# Side-chain swaps in a minibinder against a DUF4286 protein

The target was a DUF4286 domain-containing protein from Flavobacteriales, with the sequence: MFIHNITTNVDESVVNDWLDWMHQTQIPAIMETGKFLSVKLCEVLVKEDLGGVTFAVQLTAETKEKLSSYLTDHSYKFKEAEMKLFNGKFGTFTTELKVISEYNH

The starting design was an 82-residue minibinder: MRELLLEIADAAAKNFEENNLESDDEAEFRHAKRAVIAHMLLAIAPLIAGYSEEEQKEYSRFFAKALSERLEEVYREYVRNQ

The site comprised the target's strands and neighbouring loops. Binder helix 2 lay across target T7, T8, N9 and T54, reaching V44 to G51 on one side and G88 to F93 on the other, while helix 1 met target F93 and T94.

Structures and outcomes alike were computed rather than measured, so every verdict on binding is a prediction. Each trial applied its swaps to the best design so far, the incumbent, and was judged against it.

## 1. A38F

Binder A38, in helix 2, rested against target V46 and T54. When it came to A38F, predicted binding got worse, and the swap was discarded. The ring additionally reached target E48 and L50, but binder L41 lost E48 and binder L42 lost V46. The larger side chain apparently made its contacts at its neighbours' expense.

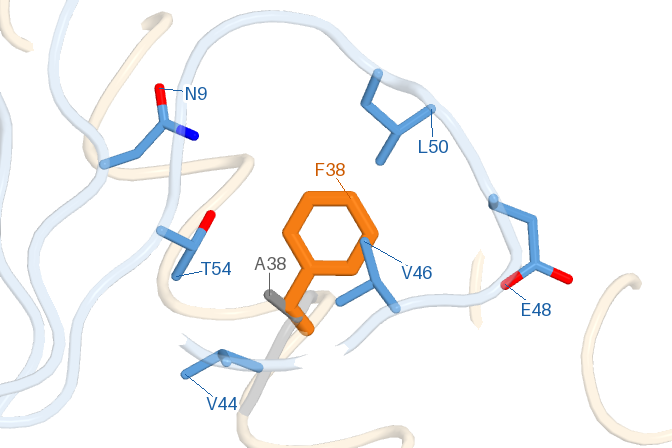
A38F beside target V46, E48, L50 and T54, with the old side chain gray, the new one orange and target residues blue. These views use one predicted model apiece and draw its polar contacts as dashes; the text follows the consensus of the predictions, so the two can differ.

## 2. R34H and A38L

This trial combined leucine at position 38 with histidine in place of binder R34, which lay against target N9, L50 and G51 and hydrogen-bonded to the L50 backbone. The computed change in binding was a decrease, so the incumbent stood. H34 kept the hydrogen bond but lost G51. L38 added target V44, while binder L41 and L42 lost their packing. Crowding at position 38 was again plausible, although the swaps were not tested separately.

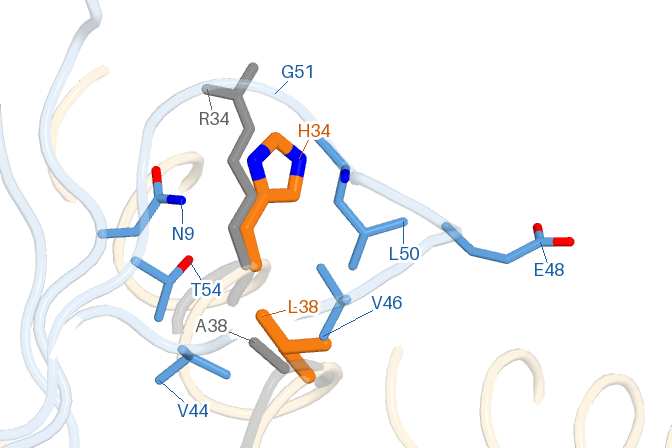
R34H and A38L with target N9, V44, V46, L50, G51 and T54.

## 3. E22K

Binder E22, in the loop after helix 1, formed a salt bridge with target K79. The E22K variant was expected to bind on par with the incumbent and was not kept. Lysine found no lasting partner, suggesting that the bridge contributed little, as is common where water competes for charged groups.

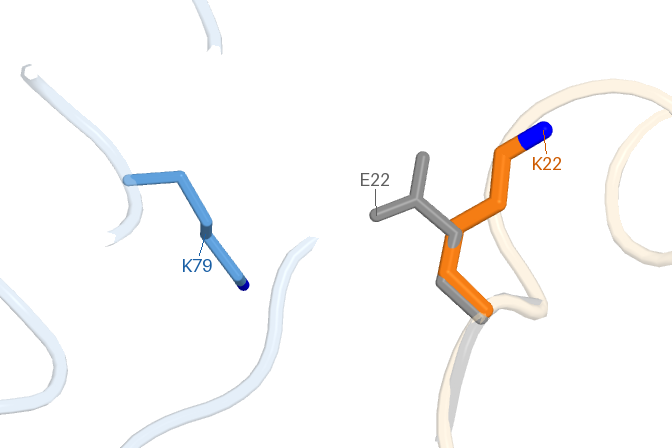
E22K and target K79.

## 4. N20D

Binder N20, in helix 1, touched target F93 and hydrogen-bonded to T94. With N20D, modelled binding got better, and the variant became the incumbent. Aspartate retained those contacts, packed against T94 and added a hydrogen bond to its backbone. A carboxylate is a good acceptor, which probably suited the hydroxyl and backbone amide of this strand residue.

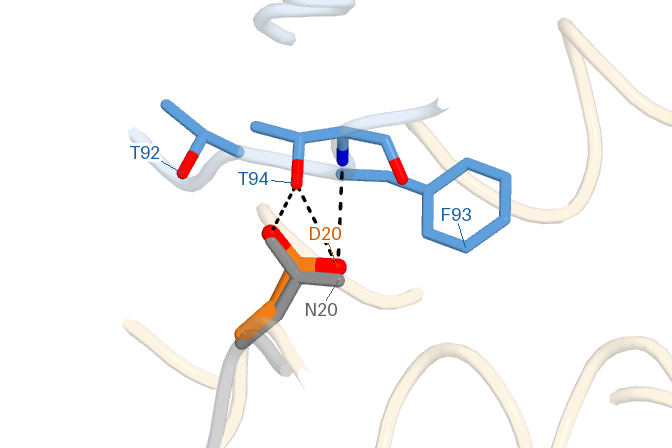
N20D with target T92, F93 and T94.

## 5. V36L and L41T

In helix 2, binder V36 leaned on target F93, and binder L41 on target E48. For V36L with L41T, the predicted change in binding was a large decrease, and both were dropped. L36 still met F93, but T41 had no consistent contact. Elsewhere some packing was gained, while binder D20 stopped packing against target T94 and binder L42 against target V44. Extra bulk at 36 or lost hydrophobic surface at 41 could have been responsible.

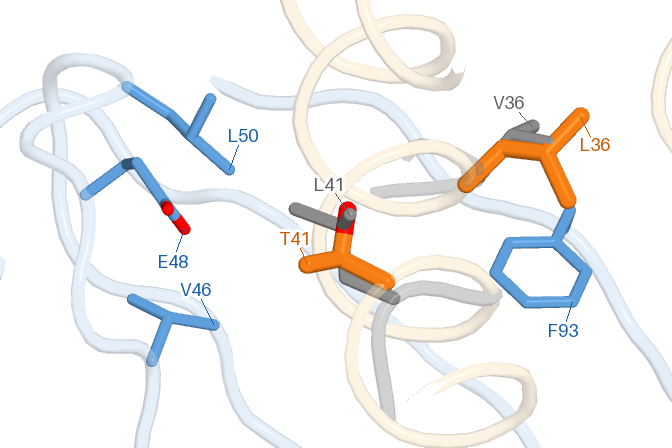
V36L and L41T with target V46, E48, L50 and F93.

## 6. A35V

The methyl group of binder A35, midway along helix 2, sat against target T7 and T8. The A35V variant was expected to bind far more weakly than the incumbent and was rejected. It could not be placed reliably on the target, so its contacts were unknown. The helix probably lay too close to the strand to admit a branched side chain.

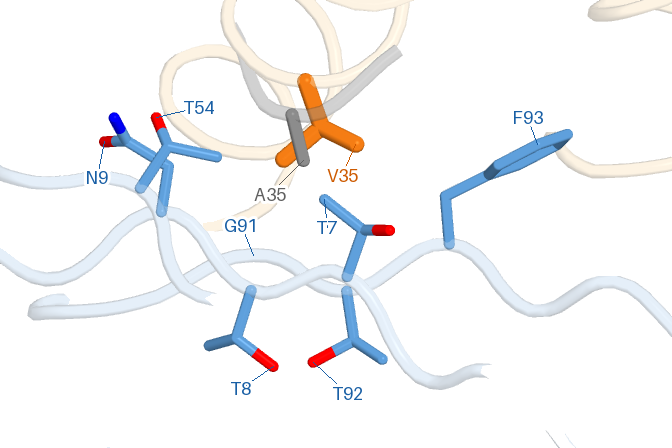
A35V among target T7, T8, N9, T54 and F93.

## 7. S60R

Binder S60, in helix 3, only grazed target E48. With S60R, predicted binding improved, and the swap joined N20D in the incumbent. Arginine formed a salt bridge with E48, although it also approached the positive target K47. Its reach to the acidic side chain seemingly outweighed that repulsion.

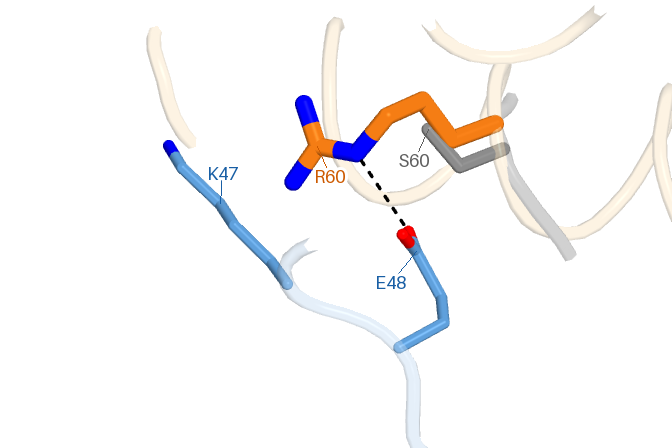
S60R with target K47 and E48.

## 8. M40E

Binder M40, in helix 2, made only marginal contact with target F93. The computed effect of M40E on binding was an increase, and the swap was carried forward. Glutamate was equally peripheral to F93. Binder R60 gained packing against target E48, while binder H39 lost its hydrogen bond to target T7. These contacts did not readily explain the gain.

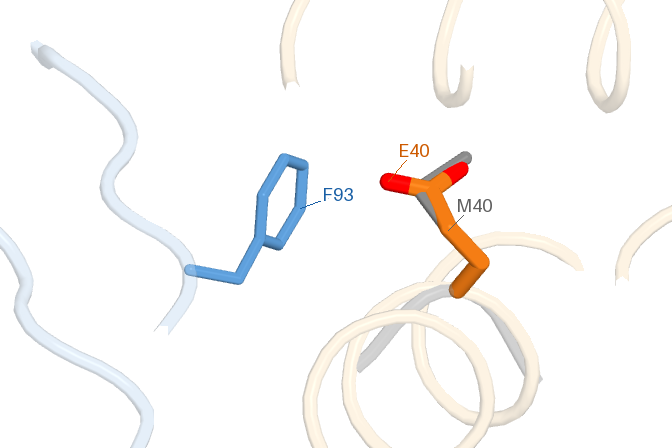
M40E and target F93.

## 9. E28A

Binder E28, early in helix 2, by now only brushed target M83, F90 and G91. The E28A variant was predicted to bind more weakly than the incumbent and was set aside. Alanine no longer reached M83. Binder A35 gained packing against target F93, but binder N15 and D20 lost theirs against target F93 and T94, respectively. A small shift of helix 1 may have mattered more than the local change.

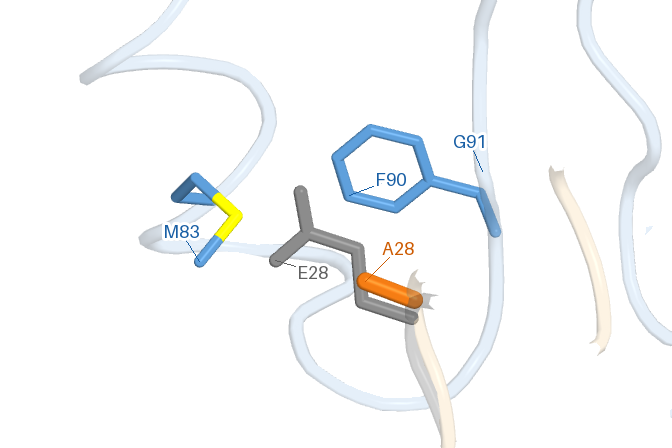
E28A with target M83, F90 and G91.

## 10. R60D

Binder R60 lay against target K47 and E48 and was salt-bridged to the latter. When it came to R60D, modelled binding got much worse, so arginine stayed. Aspartate still touched E48 but brought a negative charge beside it, and distant contacts also lapsed, including the packing of binder D20 against target T94. Together with trial 7, this suggested that the charge of E48 governed the preference here.

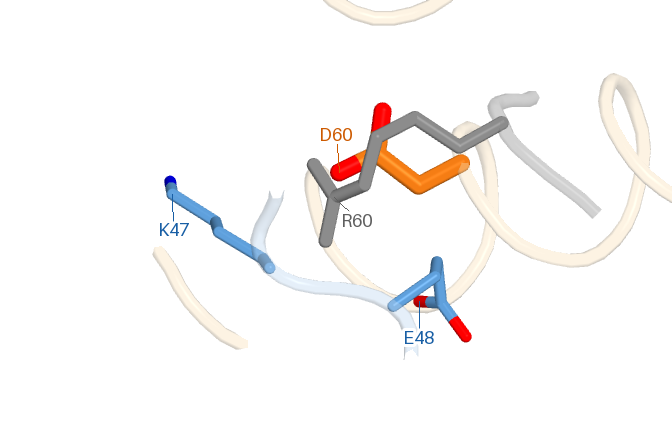
R60D with target K47 and E48.

## 11. A35P

Proline replaced binder A35, the residue seated on target T7 and T8. The predicted change in binding was a steep decrease, and alanine was retained. As with valine, no dependable arrangement of the complex emerged. Proline adds bulk and lacks the amide hydrogen needed within a helix, so it may have disturbed both the fit and helix 2 itself.

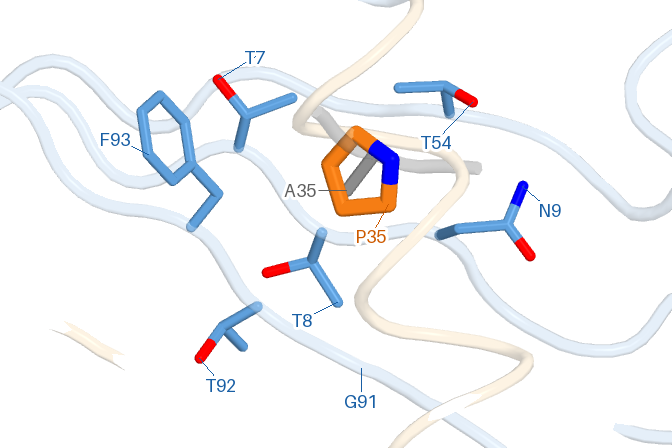
A35P among target T7, T8, N9, T54 and F93.

## 12. E28T and A64I

Binder E28 skimmed target M83, F90 and G91, whereas binder A64, in helix 3, had no regular partner. The variant with E28T and A64I was expected to bind more strongly than the incumbent and replaced it. T28 lightly touched target N87, G88, F90 and G91, and I64 settled against target E48. Binder L41 moved from E48 to target V46, binder H39 packed against target T7, and binder E53 formed a salt bridge with target K47. Fuller packing around the E48 loop was a plausible cause, but neither swap could be credited alone.

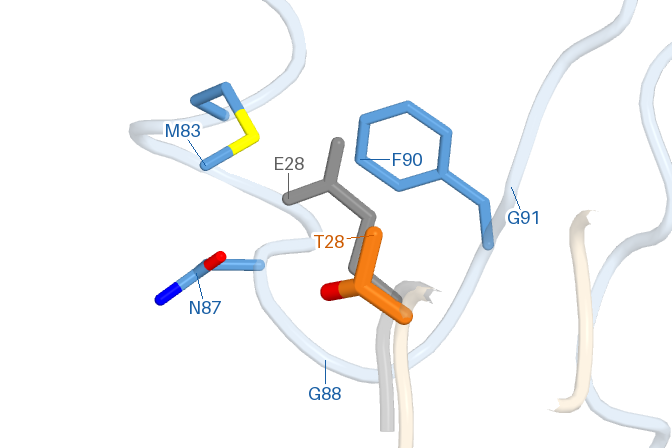
E28T with target M83, N87, G88, F90 and G91.

## 13. N15D

Binder N15, in helix 1, rested on target F93. With N15D, predicted binding stayed about where it was, and the incumbent was unchanged. Aspartate kept the contact amid minor rearrangements elsewhere. The similar shapes of the residues probably mattered more here than their difference in charge.

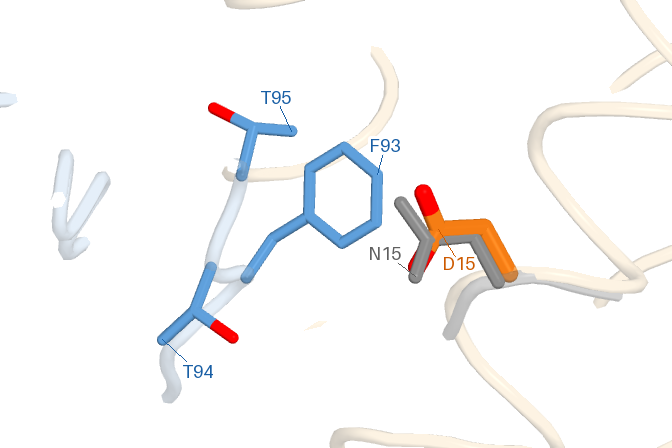
N15D with target F93, T94 and T95.

## 14. A32Q and A35Y

Binder A32 faced target G91, one helical turn from where binder A35 met target T7 and T8. For A32Q with A35Y, the computed change in binding was a large decrease, and neither was kept. The binder's position became too uncertain to assign contacts. Tyrosine at 35 was the likelier cause, given the valine and proline results, but glutamine could also have crowded the close approach to G91.

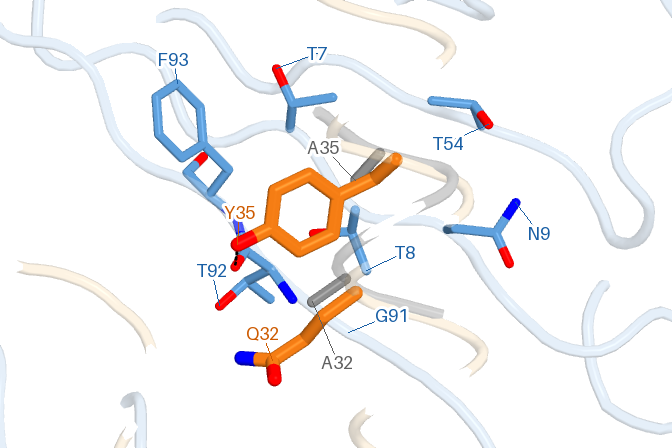
A32Q and A35Y with target T7, T8, G91, T92 and F93.

## 15. D20S and L42V

Binder D20 contacted target F93 and hydrogen-bonded to T94, while binder L42, in helix 2, covered target V44 and V46. The variant with D20S and L42V was predicted to bind about as well as the incumbent, which remained. Serine kept the hydrogen bond to the T94 backbone, valine only grazed target V44 to V46, and binder H39 lost target T7 and T95. The backbone bond may have been the important one at position 20, but the contacts did not explain why the losses cost so little.

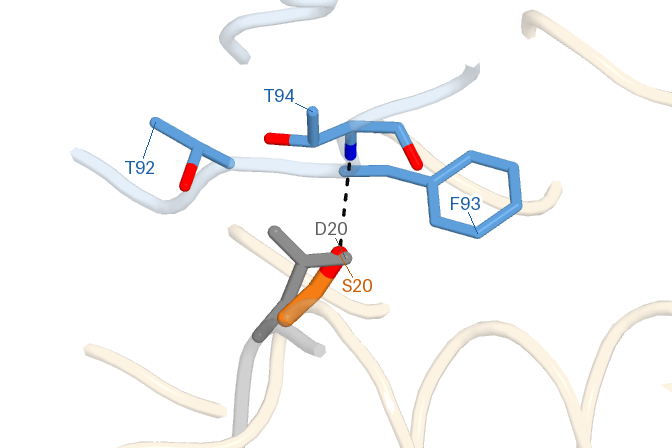
D20S with target T92, F93 and T94.

## 16. E53K

Binder E53, in helix 3, was salt-bridged to target K47. As for E53K, modelled binding stayed roughly level, and the swap was not adopted. Lysine put a like charge near K47 without evident penalty, perhaps because these flexible side chains could turn into solvent.

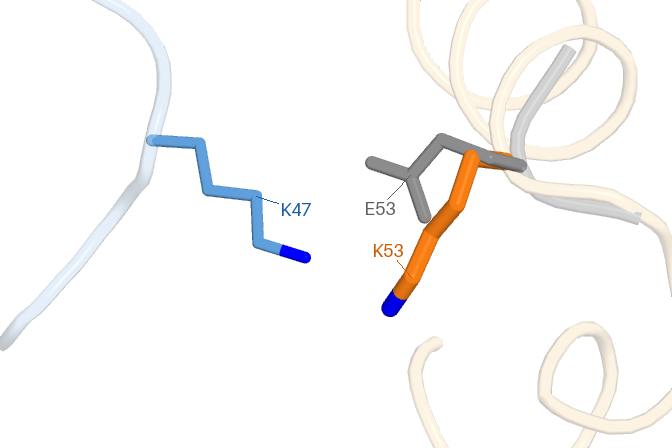
E53K and target K47.

## 17. F16K

Binder F16, in helix 1, packed against the ring of target F93. The predicted effect of F16K on binding was a decrease, so phenylalanine stayed. Lysine made no persistent contact. Binder N15 and D20 also lost F93, and binder E18 took over from D20 in bonding to the target T94 backbone. The aromatic contact had probably helped to position helix 1.

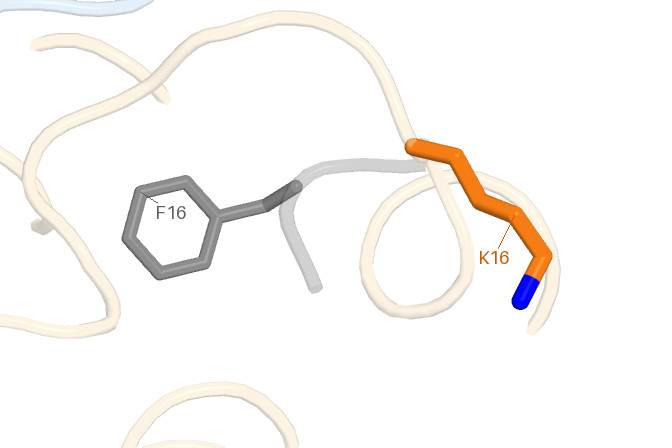
F16K, with the old binder laid onto the new pose.

## 18. D20N and H31Q

Binder D20 engaged target F93 and T94, while binder H31, in helix 2, hydrogen-bonded to target N9 and touched D11, K89 and F90. The variant with D20N and H31Q was expected to bind more weakly than the incumbent and was discarded. N20 kept its hydrogen bonding to T94 but not its packing there. Q31 gave up N9 and D11 and bonded instead to the backbone of K89 and F90. Undoing trial 4 could have accounted for the decline, so the effect of glutamine remained unresolved.

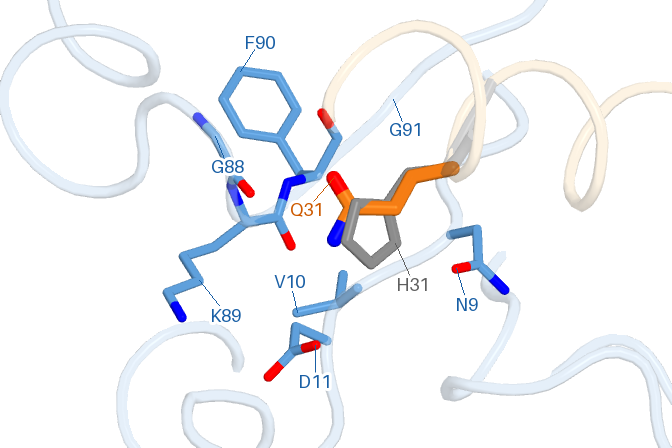
H31Q with target N9, D11, K89 and F90.

## The resulting design and the target's preferences

The best design carried N20D, E28T, M40E, S60R and A64I. Its interface was modelled with confidence, and it was predicted to bind far better than the starting design.

Its sequence was: MRELLLEIADAAAKNFEENDLESDDEATFRHAKRAVIAHELLAIAPLIAGYSEEEQKEYRRFFIKALSERLEEVYREYVRNQ

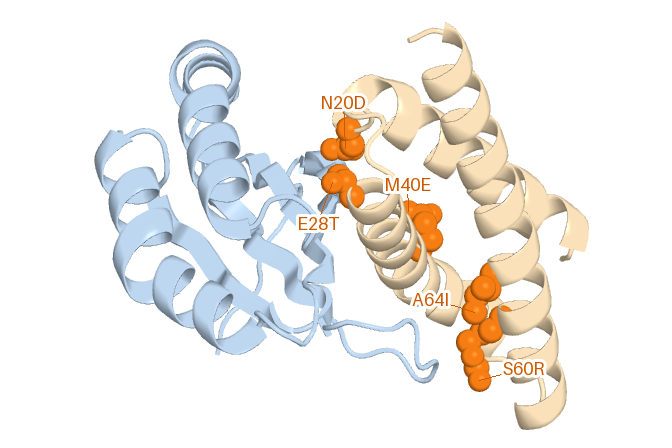
The final complex, with the target pale blue, the binder pale orange and side chains that differ from the start as orange spheres.

The predictions favoured a binder whose helix 2 lay close to the target's strands. That meant alanine at binder position 35 above all, and small residues at 38 and perhaps 32. Around target F93 and T94, they favoured an aromatic residue at binder position 16 and a short hydrogen-bond acceptor at 20, with aspartate ahead of asparagine. Near target E48, they favoured a long, positive side chain at binder position 60. Support for binder T28, H31, V36 and the hydrophobic L41 and I64 came only from paired swaps, and glutamate at 40 helped for unclear reasons.

The salt bridges of binder E22 and E53 appeared dispensable. The changes to avoid, on these predictions, were bulk or proline at binder position 35, large residues at 38, lysine at 16, alanine at 28 and a negative charge at 60.